# Substitutions in an antibody against a Nocardia NTF2 family protein

The starting design is an antibody Fv modelled against a Nocardia protein of the nuclear transport factor 2 family, or possibly one domain of it.

Target: MNYGKAVTAAEAYLKAIDGDDPQRVVDLFADEFTWEDPVGSEPLSDKTVLHQRYASAAGGIRVIQSGPIRGSHGNAAAAPFEFELRLEALGGPKRVRVVNIFTVNDAGLITSMKAYWSPEDIQDI

Starting design: VH: QVQLVESGGGVVQPGRSLRLSCASSGFTYNILDMHWVRQPPGKGLEWVAFILFLLNLKYYSDSVKGRFTISRDNSKNTVYLQMNSLRAEDTALYYCARFGDPDKDHGGLHYWGQGTLVTVSS VL: EIVLTQSPSSLSASVQDRVTITCRASQVVNDRLAWFQQKPGKAPKLLIYAASTLFSGVPSRFRGSGSGTDFTLTISSLQPEDFATYYCQQHMSPKQTFGGGTKVDIK

In silico complex, binder last:
């Protein structure tokens, strides 16, 4: 059982997206992974595309609130959090509330990230 | 070289459907936004739909909401506009457009395709 | 929906004239307003964003001004290539809108 590894990965992810270094986010992922954000959209599994995704938002994401990250029996963790998003295409700043589910391998690298949110989770600020 | 290319336009009867495609290439970061803007013959520009790639957020003008769906293929640099229940007033040249690079000196729709013509008539 | 009202809908002018076009928003859009130029058979071209910031490569004779709800595009000395239709556009709301356009014709 990899108690704590998934929680550690989730904490590192929240810290990485709060910065403006997209490679720091990508480095948390295993070579084989799935990234689904939001759940119901087509998953990503290519690190180059993932890097481009976070590079497009570099400096525009600030984690405002991080709820308690919960691990369990196994290699997964649930991370509730909120973030502020500032992108020109959105006009004014937004606050987004999300729950991410992370799954990790034995090395503590993320093999699956699923983000749960919908349009009603986005608020103007 | 940055390029946006629309396709899928044509002549259709009212009540039918069409799917437009917007293929993009040459962008350093392909994951910001895509917009559909239409122009009826001899008339002005009308914004139709917007997708923000980062969050898969989708917005529609009131004139098309419930009939049109914007979507993206993550494995391709392609955005789609599925147009259902077409009406004569949907007749227009349809452009795709996007904001510039995430370099902080861009604040508007800088990149445009050449458009694809949709004609809805009996 | 934020409605943008452009004035005038058309005008005639001579080369070297000063041209002024206005755009009024039905709600506050702060500085989230852009100006576009469109020539027949061509896609629109971005001139001004953030109400007053000249897009790279656009001639300095173009000037945007205003904030909130009232905006102006000024062409200080009209050139032959400036005869076109001009549109304002707001993106304060994700549900964006365009103005009705202003056609600038040669006198």

Heavy and light chain residues carry the prefixes H: and L:, target residues carry none, and each chain is numbered sequentially. All structures, and all gains or losses in binding, are computed rather than measured.

CDR-H2 lays a hydrophobic stretch across the target: H:L54 against R53, A57 and L85, H:L55 and H:L57 against W117, and H:L52 against L87 and L90. H:F50 and H:F99 meet A89, H:Y29 rests on the helix at Q52 and A55, and the light chain hydrogen-bonds to the backbone of E88 and G91.

## H:L32->F/H:F50->H/H:L57->M

This variant is predicted to weaken binding. H:F32 and H:M57 keep their predecessors' partners, but the smaller, more polar H:H50 only grazes A89, and H:L52 loses L87. Poorer hydrophobic packing here is a plausible cause.

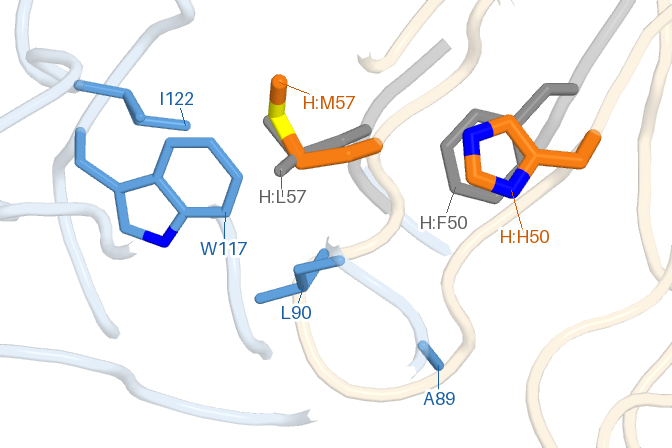
H:L57->M and H:F50->H near A89, L90, W117 and I122, with old side chains gray, new ones orange and target residues blue. Only one of the repeated predictions is pictured each time, with dashes for its possible hydrogen bonds; the text goes by what most predictions agree on, which may be fewer bonds.

## H:Y29->R/H:L55->I/H:G107->Y

Predicted binding is essentially unchanged, so the starting design stays. H:R29 gives up the tyrosine's helix contacts, and H:I55 trades L85 for D37 while keeping W117. H:Y107 settles against E88, which also gains a salt bridge from L:R32. Gains and losses may cancel.

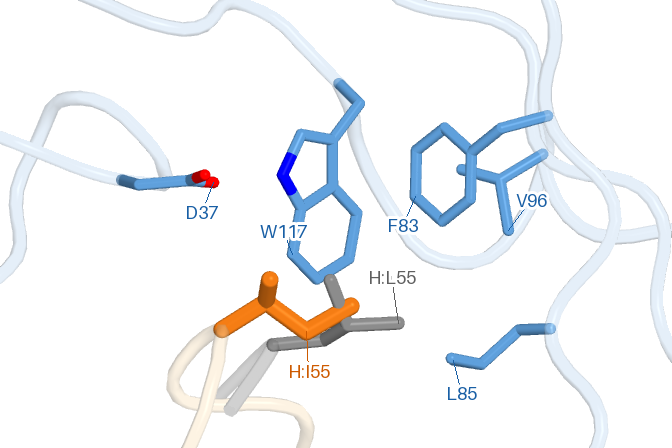
H:L55->I with D37, F83, L85, V96 and W117.

## H:I31->L/H:G107->H

Predicted binding is improved, making this the best design so far. The effect seems indirect, since position H:31 has no lasting target contact either way and H:H107, like the glycine, only brushes E88. Nearby, H:Y29 gains S56, H:P102 reaches A58 and H:H106 meets E88.

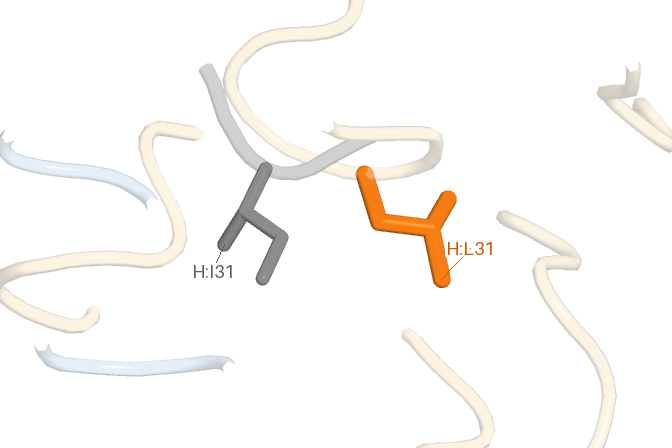
H:I31->L, with the old binder overlaid on the new pose and no target residue close enough to draw.

## H:F50->L/H:L52->S/L:P94->A

These substitutions are predicted to weaken binding sharply. H:L50 shifts from A89 to L90, and the small, polar H:S52 abandons L87 and L90. L:A94 remains marginal, as the proline was. The likeliest cost is lost cover over the target's nonpolar side chains.

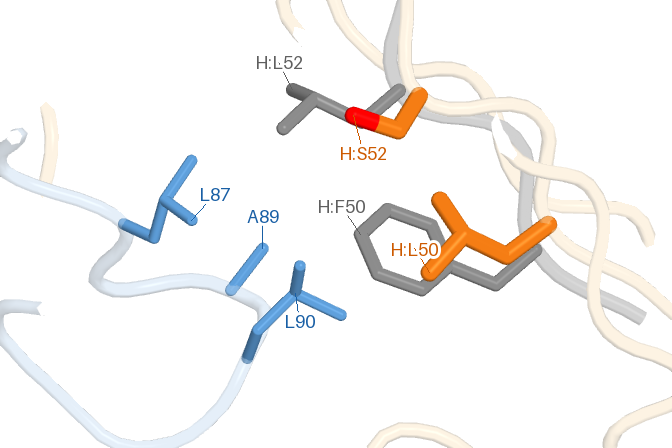
H:F50->L and H:L52->S with L87, A89 and L90.

## H:Y29->D/H:F99->A

Predicted binding is greatly reduced. Removing the aromatic rings ends contact with A55, S56 and A58 at H:29, and with E88 and A89 at H:99. H:D33 also leaves A89. Because H:Y29 was replaced earlier without net cost, suspicion falls on losing H:F99, although aspartate may simply suit H:29 less than arginine.

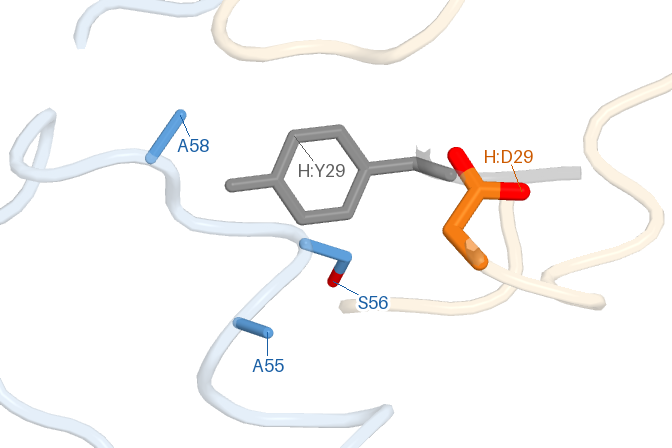
H:Y29->D with A55, S56 and A58.

## H:L54->F/H:L55->M/H:N56->D

This variant is predicted to strengthen binding and becomes the best design so far. H:F54 keeps A57 and L85, extends to Y54, I61 and F83, and forms backbone hydrogen bonds with R53 and S56. H:M55 adds F83 and V96 to the leucine's L85 and W117. H:D56 remains peripheral. A broad ring and a long, flexible side chain probably fill this hydrophobic pocket better than leucines.

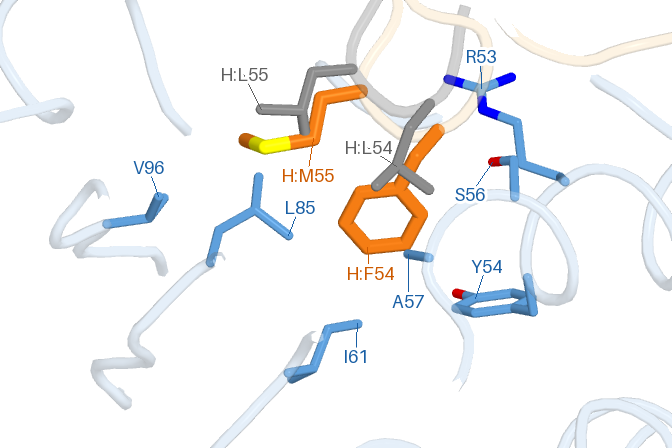
H:L54->F and H:L55->M with R53, Y54, S56, A57, I61, L85 and V96.

## H:N30->R/H:F50->Y/H:L57->M

Predicted binding is reduced, despite a new salt bridge from H:R30 to D46. H:Y50 loses the phenylalanine's hold on A89 and L90, H:M57 exchanges W117 for L90, and H:M55 leaves L85. An exposed salt bridge may be poor compensation for disturbed packing.

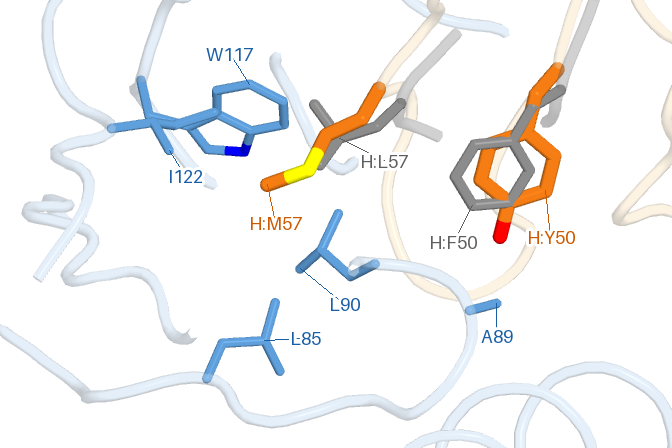
H:L57->M and H:F50->Y with L85, A89, L90, W117 and I122.

## H:N30->P/H:P102->K/L:R32->Y

Predicted binding improves, and this is now the best design so far. Where proline only skimmed A55, H:K102 hydrogen-bonds to the backbone of S56 and A58, a natural role for lysine near a helix end. L:Y32 gives up the arginine's salt bridge to E88, but lies against G91 and G92 and hydrogen-bonds to the G91 backbone. Glycines leave room for such a flat ring.

H:P30 loses a backbone bond to Q52, while H:D56 gains one to D37. The credit cannot be divided among the substitutions.

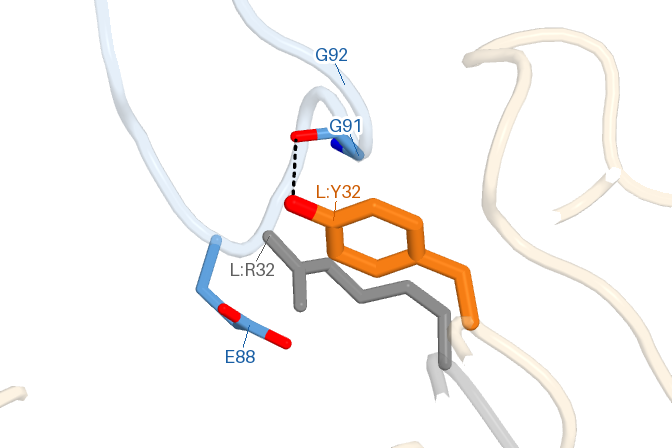
L:R32->Y with E88, G91 and G92.

## H:H106->P/L:H91->N

This pair is predicted to weaken binding substantially. H:H106 lay against E88 and L:H91 hydrogen-bonded to it, whereas their replacements only graze it. L:Y32 also loses its bond to G91. A new bond from H:H107 to E88 apparently cannot compensate.

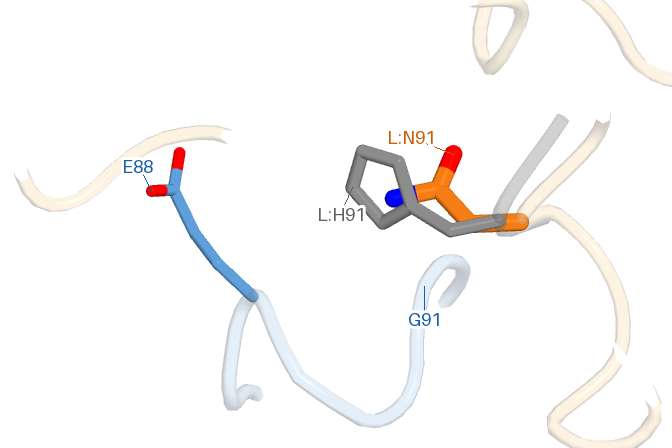
L:H91->N with E88 and G91.

## H:L52->P/H:F54->E/L:Y32->S

Predicted binding falls steeply, and the complex cannot be modelled reliably, so the new contacts are unknown. The replaced residues met L90, the pocket at Y54, A57 and I61, and the glycine loop, respectively. Burying glutamate in that pocket would probably be costly, proline may distort CDR-H2, and serine offers little surface.

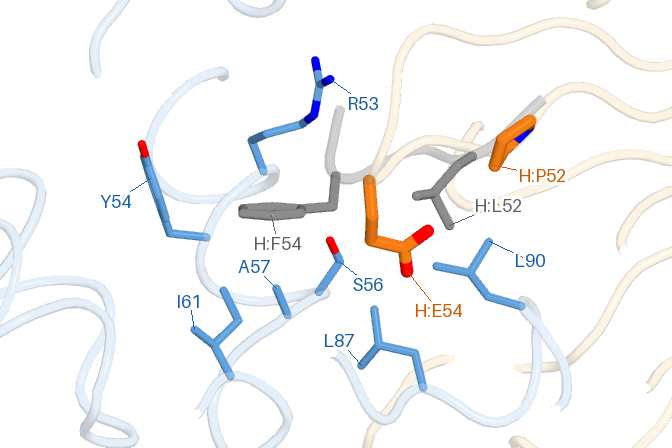
H:F54->E and H:L52->P with R53, Y54, S56, A57, I61, L87 and L90.

## H:D103->V/L:H91->N

Predicted binding is much reduced. H:V103 finds A57, where the aspartate had no lasting partner, but L:N91 swaps the histidine's bond to E88 for a backbone bond to G92. H:D56 also leaves D37 and S41. Both variants carrying L:N91 fare poorly, suggesting that the histidine's reach to E88 matters.

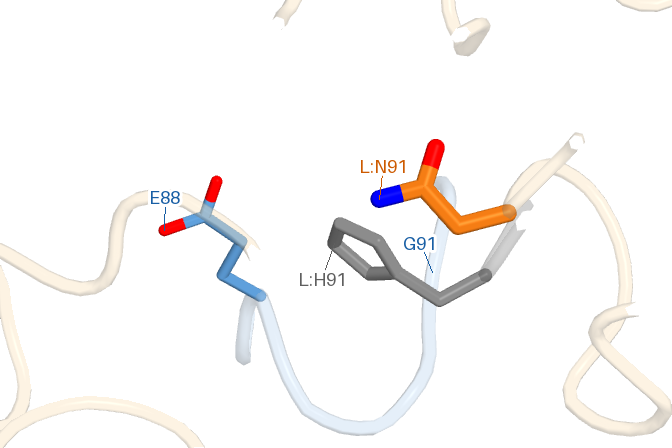
L:H91->N with E88 and G91.

## H:L31->P/H:G100->S/L:M92->R

These changes are predicted to weaken binding severely. L:M92 lay against G92 and shared a backbone hydrogen bond with it. L:R92 loses both and brings positive charge near K94, probably causing repulsion. H:P31 and H:S100 add little contact but could alter their loops, and H:K102 loses its bond to A58.

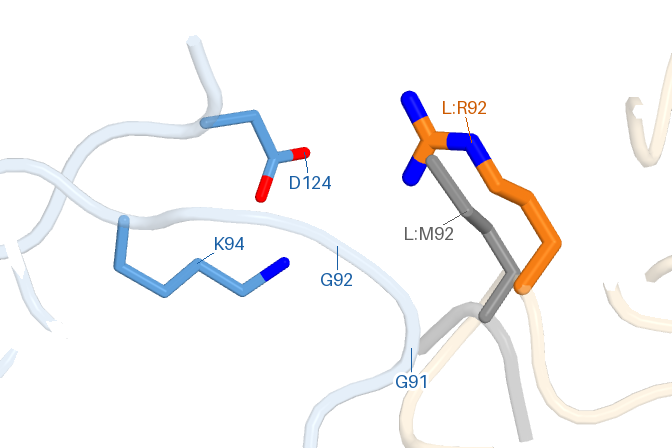
L:M92->R with G91, G92, K94 and D124.

## H:D103->V/H:H106->P

Predicted binding is reduced, even though the previously unengaged H:103 now meets S56, A57 and L87 and forms a backbone bond with E88. H:P106 largely releases E88, and H:D56 leaves D37 and S41. Each substitution fared worse alongside L:H91->N, which again points to the value of L:H91.

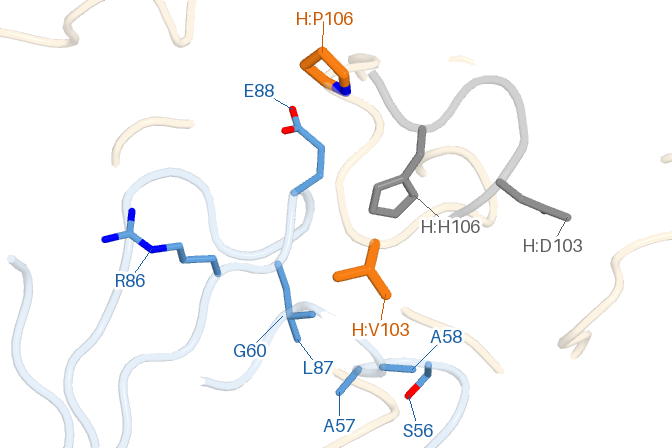
H:D103->V and H:H106->P with S56, A57, A58, G60, R86, L87 and E88, the old binder overlaid on the new pose.

## H:G100->S/H:D103->V

This variant is predicted to weaken binding considerably. Neither original residue holds the target, and only H:V103 now brushes it, at A58, so direct contacts explain little. The bonds from H:K102 to A58 and H:D56 to D37 disappear, perhaps because CDR-H3 changes shape and shifts the fit.

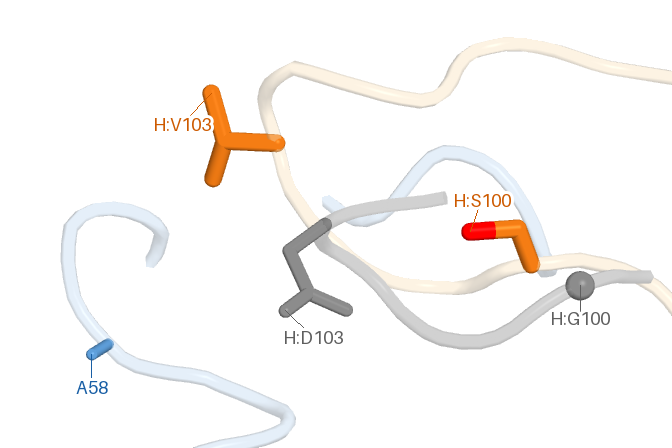
H:D103->V and H:G100->S near A58, the old binder overlaid on the new pose.

## H:G100->S/H:H107->T/L:M92->R

Predicted binding is reduced. H:T107 gains a backbone hydrogen bond with E88, which histidine only skimmed, and H:S100 stays clear of the target. L:R92 again gives up G92 and approaches K94, while L:Y32 loses its bond to G91. Charge repulsion remains a plausible contributor.

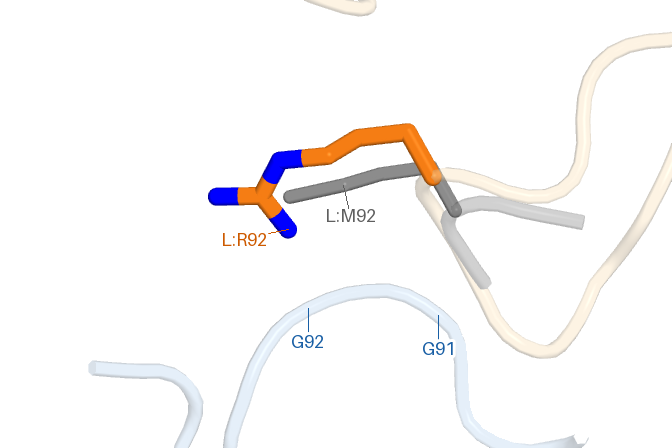
L:M92->R with G91 and G92.

## The final design

The best design overall carries H:N30->P/H:I31->L/H:L54->F/H:L55->M/H:N56->D/H:P102->K/H:G107->H/L:R32->Y. Its predicted binding is greatly improved over the start, and its interface is modelled with confidence.

Final design: VH: QVQLVESGGGVVQPGRSLRLSCASSGFTYPLLDMHWVRQPPGKGLEWVAFILFFMDLKYYSDSVKGRFTISRDNSKNTVYLQMNSLRAEDTALYYCARFGDKDKDHHGLHYWGQGTLVTVSS VL: EIVLTQSPSSLSASVQDRVTITCRASQVVNDYLAWFQQKPGKAPKLLIYAASTLFSGVPSRFRGSGSGTDFTLTISSLQPEDFATYYCQQHMSPKQTFGGGTKVDIK

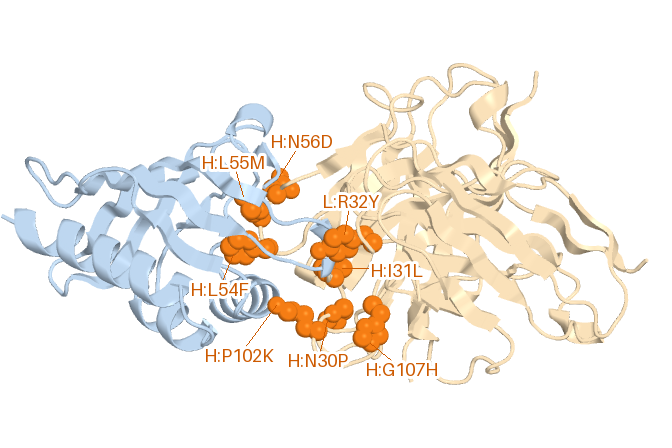
The whole final complex, with the target pale blue, the binder pale orange and side chains that differ from the start as orange spheres.

## What this target wants from a binder

The predictions favor large nonpolar side chains in CDR-H2: phenylalanine at H:54 against Y54, A57 and I61, with H:M55 and H:L57 against W117. They also favor covering A89 and L90 with H:F50, H:L52 and H:F99.

Around this core, the models prefer histidines at L:91 and H:106 for E88, a hydrogen-bond donor such as H:K102 for the backbone of S56 and A58, and uncharged L:Y32 and L:M92 along G91 and G92.

They argue against charge at H:54, smaller or more polar residues over A89 and L90, and positive charge near K94. Replacing H:G100 or H:D103 also looks risky, although neither grips the target. Because substitutions always came in groups, each single-position preference remains an inference.